The target is the guanine nucleotide exchange domain-containing protein of translation elongation factor EF1B (beta/delta subunit), from Phaeosphaeriaceae.

Target sequence: MSTPTPTPKPTPKTLVTLSIAPYSASTPIDSLKSHVLAITHDGLVWGNSSYVDVGFGIQKLHQNVVIEDTVSLEDLQEEIEGLGNGEWVQSTDVEGMQKI

Starting minibinder sequence: RRKRRPPYRWIDELGPELLNGLSPEEAAEELLRRLRERGEREFVARASRMSPEEIYEEYRKLYEAFSR

The predicted pose of the binder on its target:
């Protein structure tokens, strides 16, 4: 049985694609994006952002993020869902995860 | 943690009924009727500027984007 030695090893990282759904077409999607990107934690690196039209003039924010195991994805989703005093985000969903 | 409800509560309540057995025109009319009943003023206003076929396709896009 091998145990971790004191040698350095790569920190495990996960690429997550989040789908961030606003409450309405009136939600300021550009401001939402800016507030999402302003969230910082050790071991969290924001990636590419894109908007996806989902009908009736509504867009979702698709946001890539790379997180280390010390970053709780669940806590991050709750943090995003609290933006705009809890009035900007209807839901967040994980569209994809992959270890890198 | 409990899975969150789909965005725009009315999507979940209307999807299967609207997609099952109705023409696009009939589905659009029923969608508008239900949106008015629920007081969804923003969606009613947007839909009122659209043709029935456009309403159906926009609804389909929303349903597919947010339903499971």
């Amino acid at each position: 049985m091998s145990t971790p030695t004191p040698t350095p090893k790569p920190t495990p990282k996960t690429l997550v694609t989040l789908s961030i759904a606003p409450y309405s077409a009136s939600t300021p999607i550009d401001s939402l994006k800016s507030h999402v990107l302003a969230i910082t934690h050790d071991g969290l690196v924001w990636g590419n952002s894109s908007y996806v039209d989902v009908g009736f003039g509504i867009q979702k924010l698709h946001q890539n993020v790379v997180i280390e195991d010390t970053v709780s994805l669940e806590d991050l989703q709750e943090e995003i869902e609290g933006l705009g005093n809890g009035e900007w985000v209807q839901s967040t969903d994980v569209e994809g995860m992959q270890k890198i | 943690r409990r899975k969150r409800r789909p965005p725009y509560r009315w999507i979940d309540e209307l999807g299967p009924e609207l997609l099952n057995g109705l023409s696009p025109e009939e589905a659009a009319e029923e969608l508008l009727r239900r949106l008015r009943e629920r007081g969804e003023r923003e969606f009613v206003a947007r839909a009122s500027r659209m043709s029935p076929e456009e309403i159906y396709e926009e609804y389909r896009k929303l349903y597919e984007a947010f339903s499971r």

All structures and binding effects described here were computed, not measured.

## Variant 1

K3R/P6S/E42N/K61Y altered the binder's N-terminal loop and helices 1, 3 and 4. The starting design had no reliable placement on the target, so the old residues had no assignable contacts. Seemingly, this variant's predicted affinity was lower than that of the start. It was also unplaced, leaving no structural explanation.

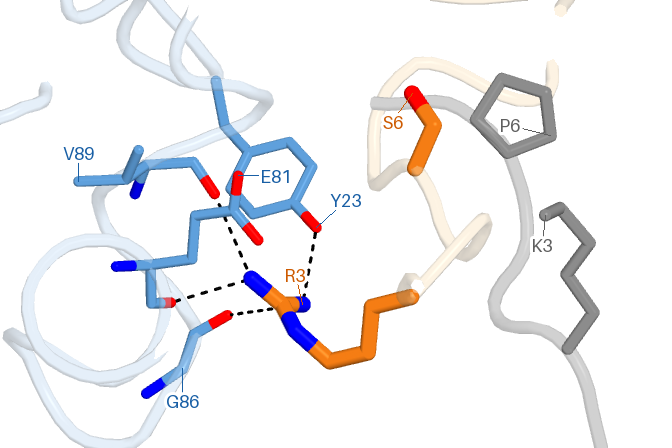
K3R and P6S near target Y23, E81, G86 and V89, with the old binder overlaid on the new pose, old side chains gray, new ones orange and target residues blue. Throughout, dashed lines are the polar contacts of just the one model drawn; the text follows the consensus of the predictions, so the two can differ.

## Variant 2

R4H/E58D/K61R/L62R changed one loop residue and three in helix 4, all without known partners. Predicted binding deteriorated relative to the start. L62R traded a hydrophobic side chain for a charged one, but with the binding mode still uncertain, no single substitution could be blamed.

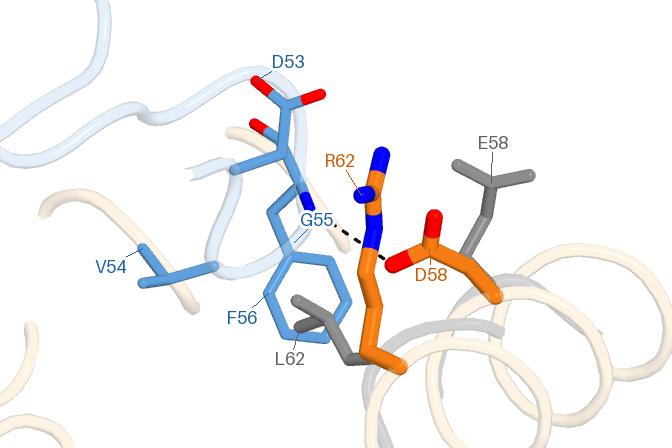
L62R and E58D near target D53, V54, G55 and F56, with the old binder overlaid on the new pose.

## Variant 3

R1K/R4E/R46Y/E58K reversed the charges at binder positions 4 and 58 and put an aromatic ring in helix 3. None of the old residues had established contacts. The set seemed unfavorable to modelled binding, and again no dependable complex emerged to show why.

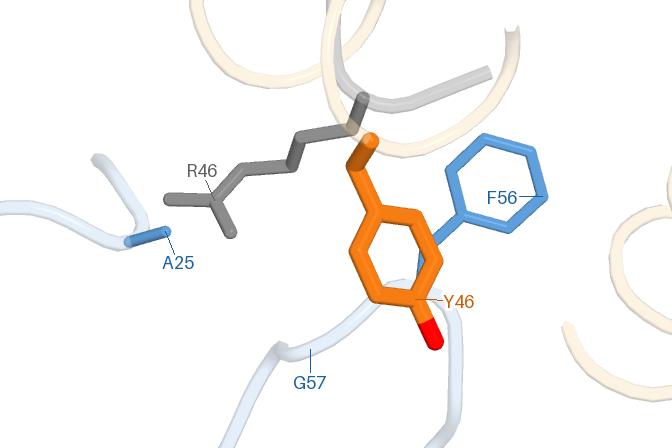
R46Y with target A25, F56 and G57.

## Variant 4

R5K exchanged one positive side chain for another in the N-terminal loop, where the arginine had no known partner. Put simply, the binder was predicted to stick about as before. Its placement stayed unresolved, and the starting design was retained.

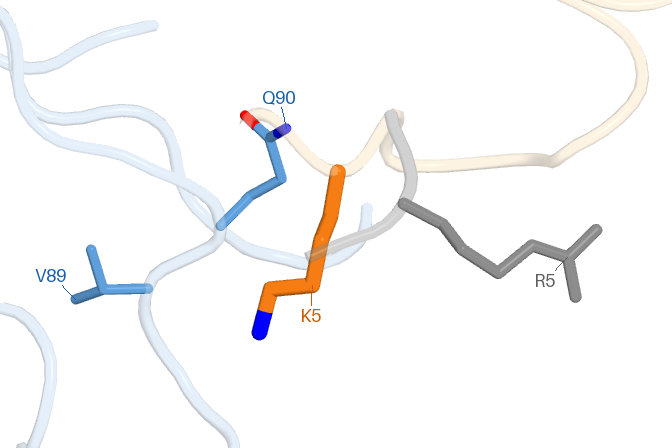
R5K near target V89 and Q90, with the old binder overlaid on the new pose.

## Variant 5

R4L/R5K/N20E/A28G combined two N-terminal substitutions with one in a later loop and one in helix 2, again at positions with no assignable contacts. The computed effect on binding was strongly favorable, and this became the best design so far.

The binder now had a well-defined position. Its L4 lay against target Q90. Its K5 rested on target Y23 and Q90, hydrogen-bonded to the backbone of G86 and V89, and bonded to Q90 through its own backbone. A lysine amine suits exposed backbone carbonyls, yet R5K alone had changed little, so at least one other substitution was needed. Binder E20 and G28 made no lasting target contact, though indirect effects remained possible.

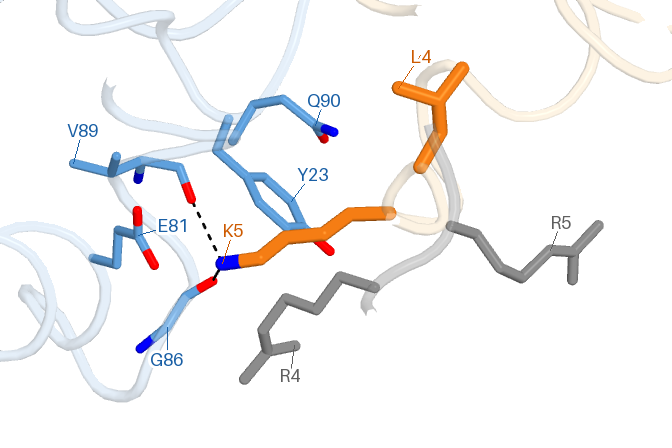
R5K and R4L near target Y23, E81, G86, V89 and Q90, with the old binder overlaid on the new pose.

## Variant 6

E58N changed a helix 4 glutamate that lay against target F56 and hydrogen-bonded to its backbone. On this prediction, binding would be stronger, and the substitution was carried forward.

The asparagine kept both interactions and also reached target G55, although binder Y8 and K61 lost some contacts. A shorter, neutral amide probably suited this close approach to the target loop, because it can hydrogen-bond without bringing a charge against the phenyl ring.

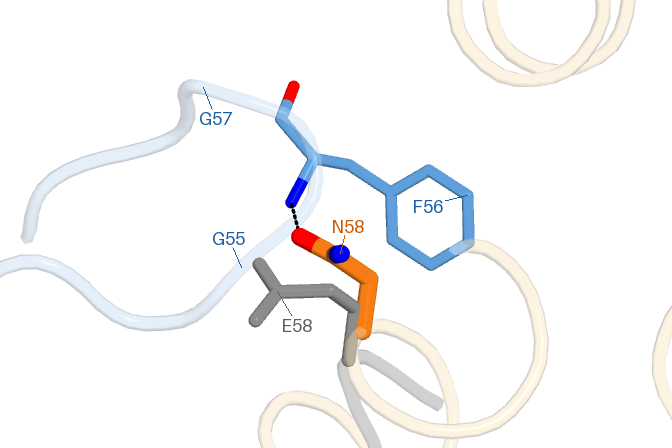
E58N with target G55, F56 and G57.

## Variant 7

S23D added a negative charge at a binder loop position with no persistent target contact. The variant's predicted affinity appeared to match that of the best design so far, and it was not kept. The aspartate also stayed clear of the target, which probably explained the tolerance.

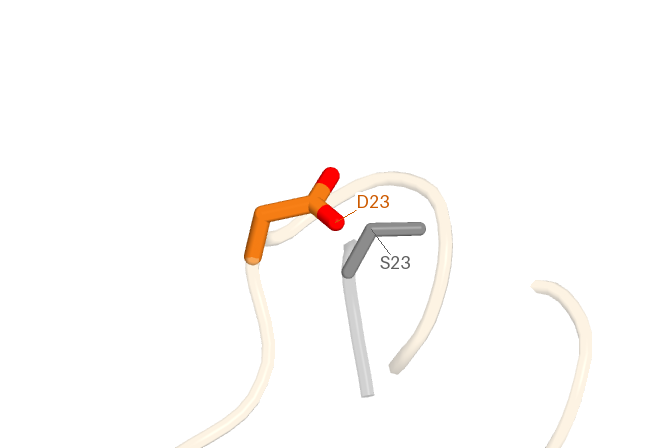
S23D, with no target residue close enough to be drawn.

## Variant 8

K5F/Y8L/F43G/L62V changed four interface residues. Binder K5 bonded to target G86, V89 and Q90, while Y8, in helix 1, bonded to the backbone of P22 and S24 and lay against Y23, S24 and Q90. Binder F43, in helix 3, touched target A25, F56 and I58. Binder L62, in helix 4, touched target V54 and F56 and shared a backbone hydrogen bond with V54.

Modelled binding deteriorated sharply, and the binder could no longer be placed reliably. Losing the lysine amine, the tyrosine hydroxyl and much hydrophobic bulk was a plausible cause, but their shares could not be separated.

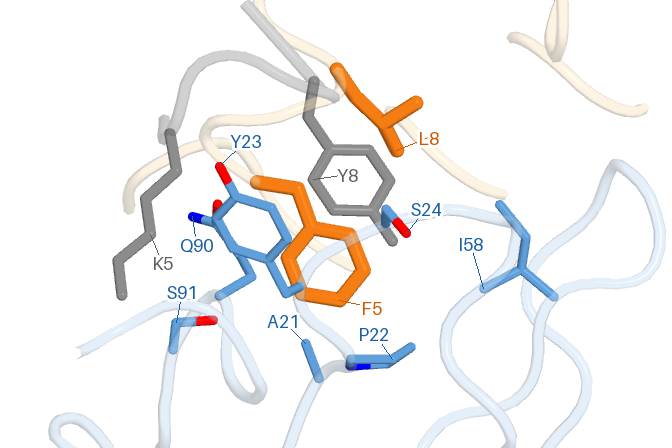
K5F and Y8L near target P22, Y23, S24 and Q90, with the variant overlaid on the earlier design's pose.

## Variant 9

I55E replaced a helix 4 isoleucine that only grazed target F56. The substitution seemed unfavorable to predicted binding and was dropped. The glutamate made fuller contact with F56, but binder W10 lost touch with that ring, and binder R2 lost its salt bridge to target D93. Despite some gains elsewhere, a carboxylate was probably a poor neighbor for the hydrophobic ring.

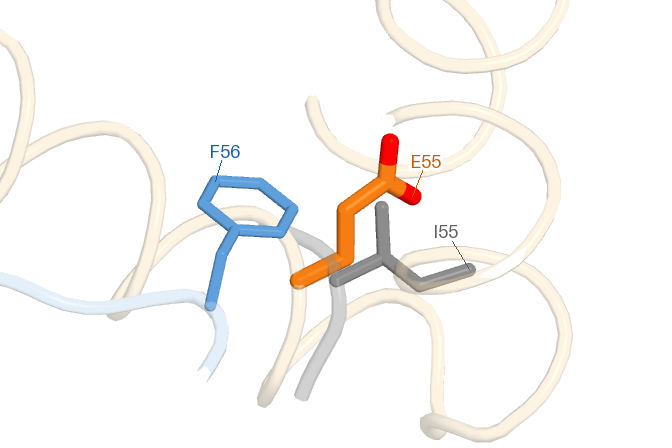
I55E with target F56.

## Variant 10

L4M/F43R/R46N/M50A changed binder L4, now only brushing target Q90, and three residues around target F56. Binder F43 also touched target A25 and I58, M50 lay on the F56 ring from a loop, and R46, in helix 3, rested on A25 and F56 and bonded to the backbone of both.

In short, the binder was expected to stick far less tightly, and it lost its defined position. Dismantling the surroundings of F56 was a likely reason, though no substitution was isolated.

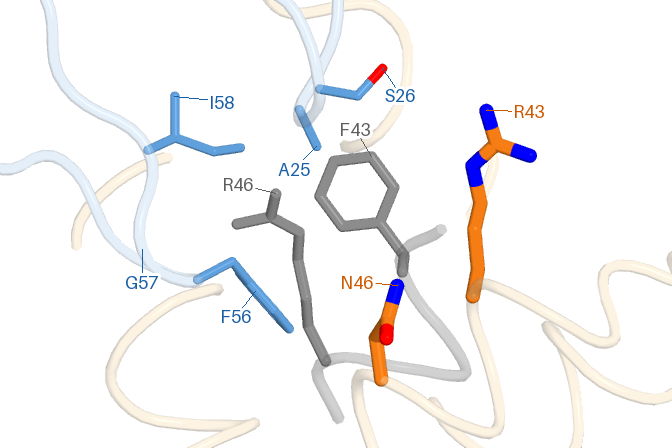
F43R and R46N near target A25, S26, F56, G57 and I58, with the variant overlaid on the earlier design's pose.

## Variant 11

L4V/Y8W/I55Q/N58E altered the binder's light contacts with target Q90 and F56 at positions 4 and 55, its Y8 bonds to target P22 and S24, and its N58 contacts with target G55 and F56. The computed effect was strongly unfavorable, with no trustworthy complex. Tryptophan is bulkier than tyrosine and lacks its hydroxyl, and N58E reversed an earlier gain, so several causes were possible.

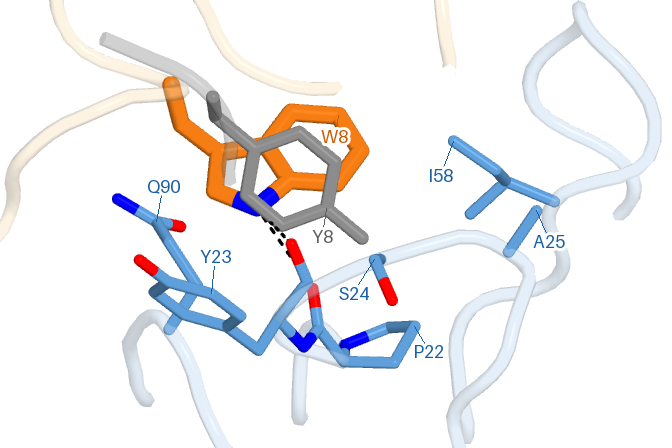
Y8W with target P22, Y23, S24, A25, I58 and Q90.

## Variant 12

K3P put proline in the N-terminal loop, replacing a lysine that just reached target Q90. On this prediction, binding would be essentially no different, and the best design so far stood. The proline was equally peripheral. Binder R2 left target S91 and moved its salt bridge from target D93 to E81, apparently an even trade.

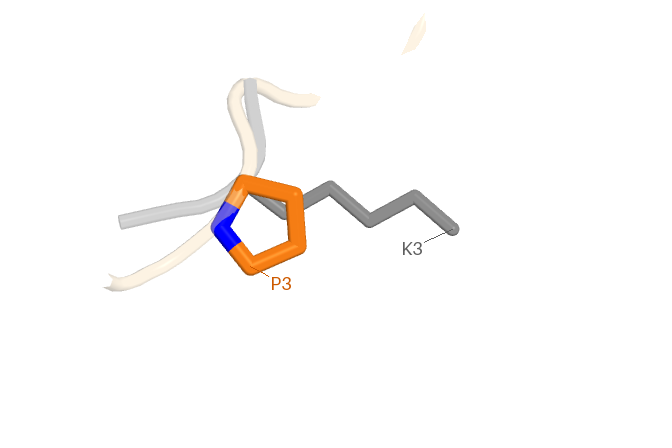
K3P, with no target residue close enough to be drawn.

## Variant 13

L4V, on its own, shortened the binder side chain that brushed target Q90. Predicted affinity was seemingly far lower than that of the best design so far.

Valine brushed Q90 too, so the direct contact did not explain the drop. Amid gains and losses elsewhere, binder R2, Y8 and F66 gave up interactions with target D93, P22 and K60, respectively. Position 4 may have influenced how the N-terminal loop was seated. This substitution might also have accounted for much of the loss in variant 11.

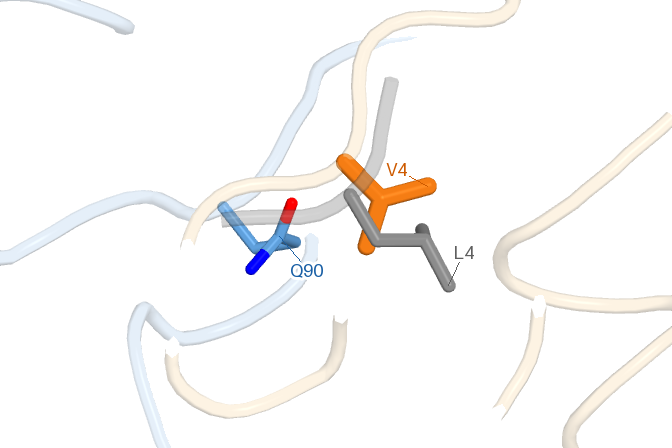
L4V with target Q90.

## Variant 14

Y8T/E42W/A47V/K61R changed binder Y8, bonded to target P22 and S24, and E42, hydrogen-bonded to target S26. It also changed binder A47, at the edge of target F56, and K61, against target V54. Computed binding deteriorated greatly, and the placement became uncertain. Threonine has a hydroxyl but lacks tyrosine's reach and flat ring, which may have mattered, although Y8 was never replaced alone.

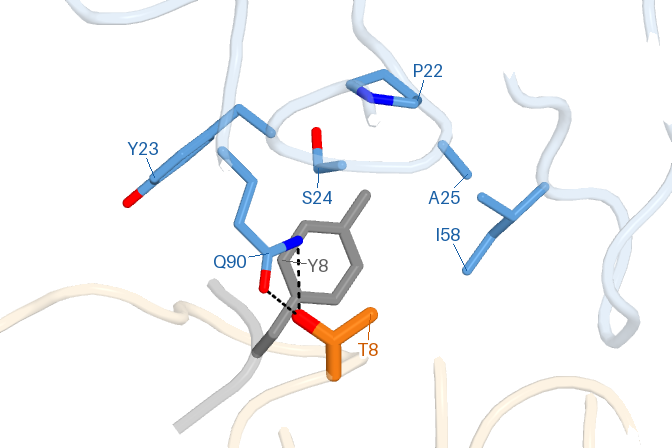
Y8T with target P22, Y23, S24, A25, I58 and Q90.

## Variant 15

L4Y put an aromatic ring where the binder's leucine skimmed target Q90. This appeared highly unfavorable to predicted binding. Tyrosine made similarly faint contact, while binder Y8 lost its bond to target S24 and binder F43 separated from target A25. With both a smaller and a larger residue faring badly, leucine's particular shape seemed important, for reasons the contacts did not reveal.

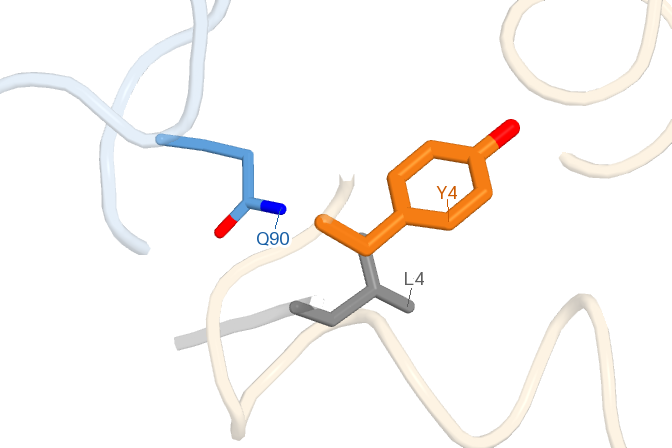
L4Y with target Q90.

## Variant 16

R46A truncated the helix 3 arginine that rested on target A25 and F56 and bonded to their backbone. Put simply, the binder was predicted to hold on much less tightly. Alanine scarcely reached F56 and made neither bond. Arginine's long chain and hydrogen-bond donors had probably tied these two target loops to the binder.

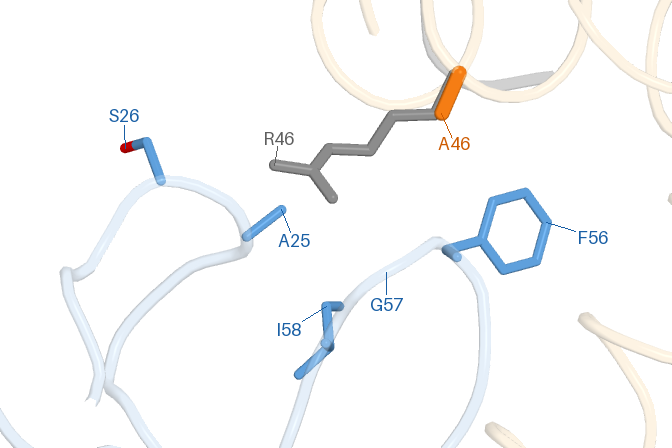
R46A with target A25, S26, F56, G57 and I58.

## Variant 17

R46F replaced the same arginine, the partner of target A25 and F56, with a large hydrophobic residue. The modelled effect was strongly unfavorable. Phenylalanine lay against target F56 and G57, but its ring could not donate hydrogen bonds, and contact with A25 was lost. Together with R46A, this suggested that the site needed arginine's polar tip and that bulk alone was insufficient.

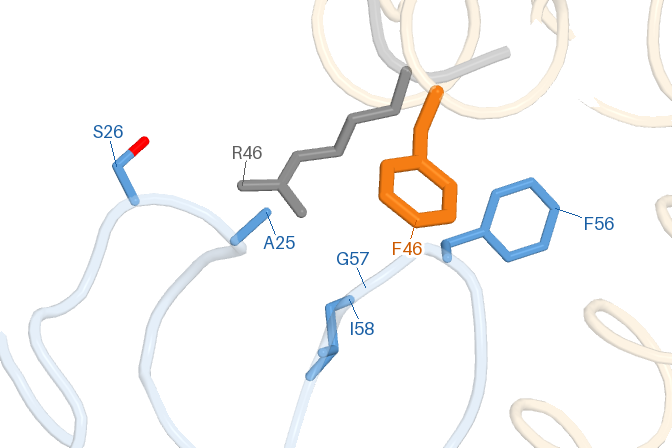
R46F with target A25, S26, F56, G57 and I58.

## Variant 18

K5F/Y59S/L62V/A65Y changed binder K5, bonded to target G86, V89 and Q90, and three helix 4 residues. Of these, Y59 touched target F56, L62 touched V54 and F56, and A65 sat against V54 with its backbone bonded to target K60.

On this prediction, binding would be far weaker, and no clear binding mode remained. K5F and L62V had also appeared in variant 8, which made them suspects, but losing the Y59 ring or crowding position 65 could have contributed too.

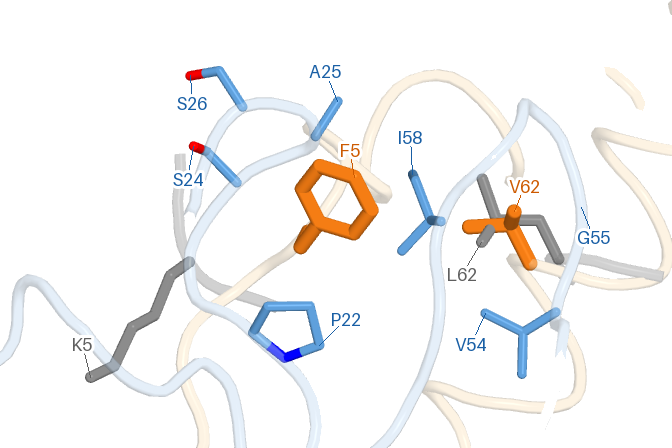
K5F and L62V near target P22, S24, A25, V54, G55 and I58, with the variant overlaid on the earlier design's pose.

## Variant 19

K3P/L14I/F66M/R68Q changed binder K3, marginally touching target Q90, and F66, in helix 4, which lay against target A21, V54, K60 and Q90. Binder L14, in helix 1, and the terminal R68 had no lasting target contacts. Seemingly, predicted affinity was higher than that of the best design so far, and all four substitutions were kept.

Binder Q68 now touched and hydrogen-bonded to target D93, while M66 retained only A21. P3 remained peripheral, I14 stayed off the target, and binder R2 again switched from target D93 to E81. K3P alone had been neutral, so the gain probably involved the others. The new D93 bond was a plausible contributor, but it was not tested separately.

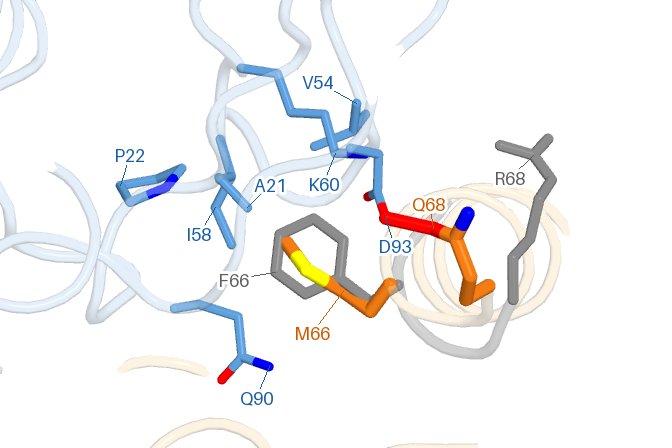
F66M and R68Q with target A21, V54, K60, Q90 and D93.

## What the predictions favored

Variant 19 was the best design overall, with a confidently modelled interface and far better predicted binding than the start. It carried K3P/R4L/R5K/L14I/N20E/A28G/E58N/F66M/R68Q.

Final sequence: RRPLKPPYRWIDEIGPELLEGLSPEEAGEELLRRLRERGEREFVARASRMSPEEIYENYRKLYEAMSQ

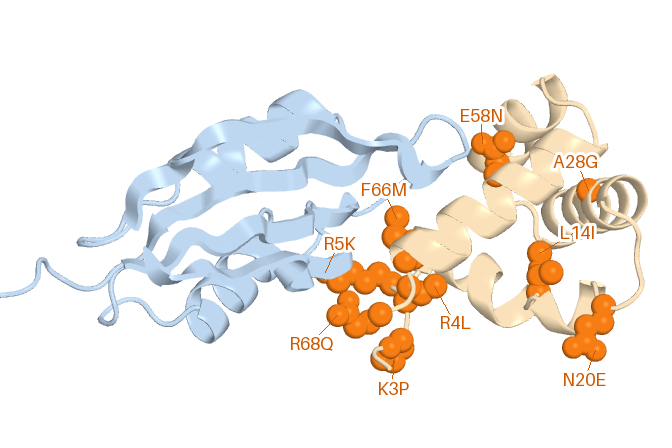
The whole final complex, with the target pale blue, the binder pale orange and side chains that differ from the start as orange spheres.

The predictions favored surrounding target F56 with hydrophobic and aromatic side chains, supplied by binder W10, F43, M50, Y59 and L62, with binder K61, L62 and A65 covering target V54. They also favored hydrogen bonds to the backbone of the target's loops. Single substitutions supported arginine at binder position 46, for target A25 and F56, and a neutral asparagine over glutamate at position 58.

At the binder's N-terminus, the models favored leucine at position 4 despite its slight contact. Binder K5, facing target G86, V89 and Q90, and Y8, facing target P22 to S24, appeared to need their polar tips and length, though that evidence came from combined substitutions. At the edges, binder R2 paired with target E81 and Q68 with target D93, while binder positions 3 and 23 tolerated the changes tried.

The predictions argued against valine or tyrosine at binder position 4, a negative charge at positions 55 or 58 beside target F56, stripping the hydrophobic cover from that ring, and giving up the hydrogen bonds of binder R46 for either a small side chain or a greasy one.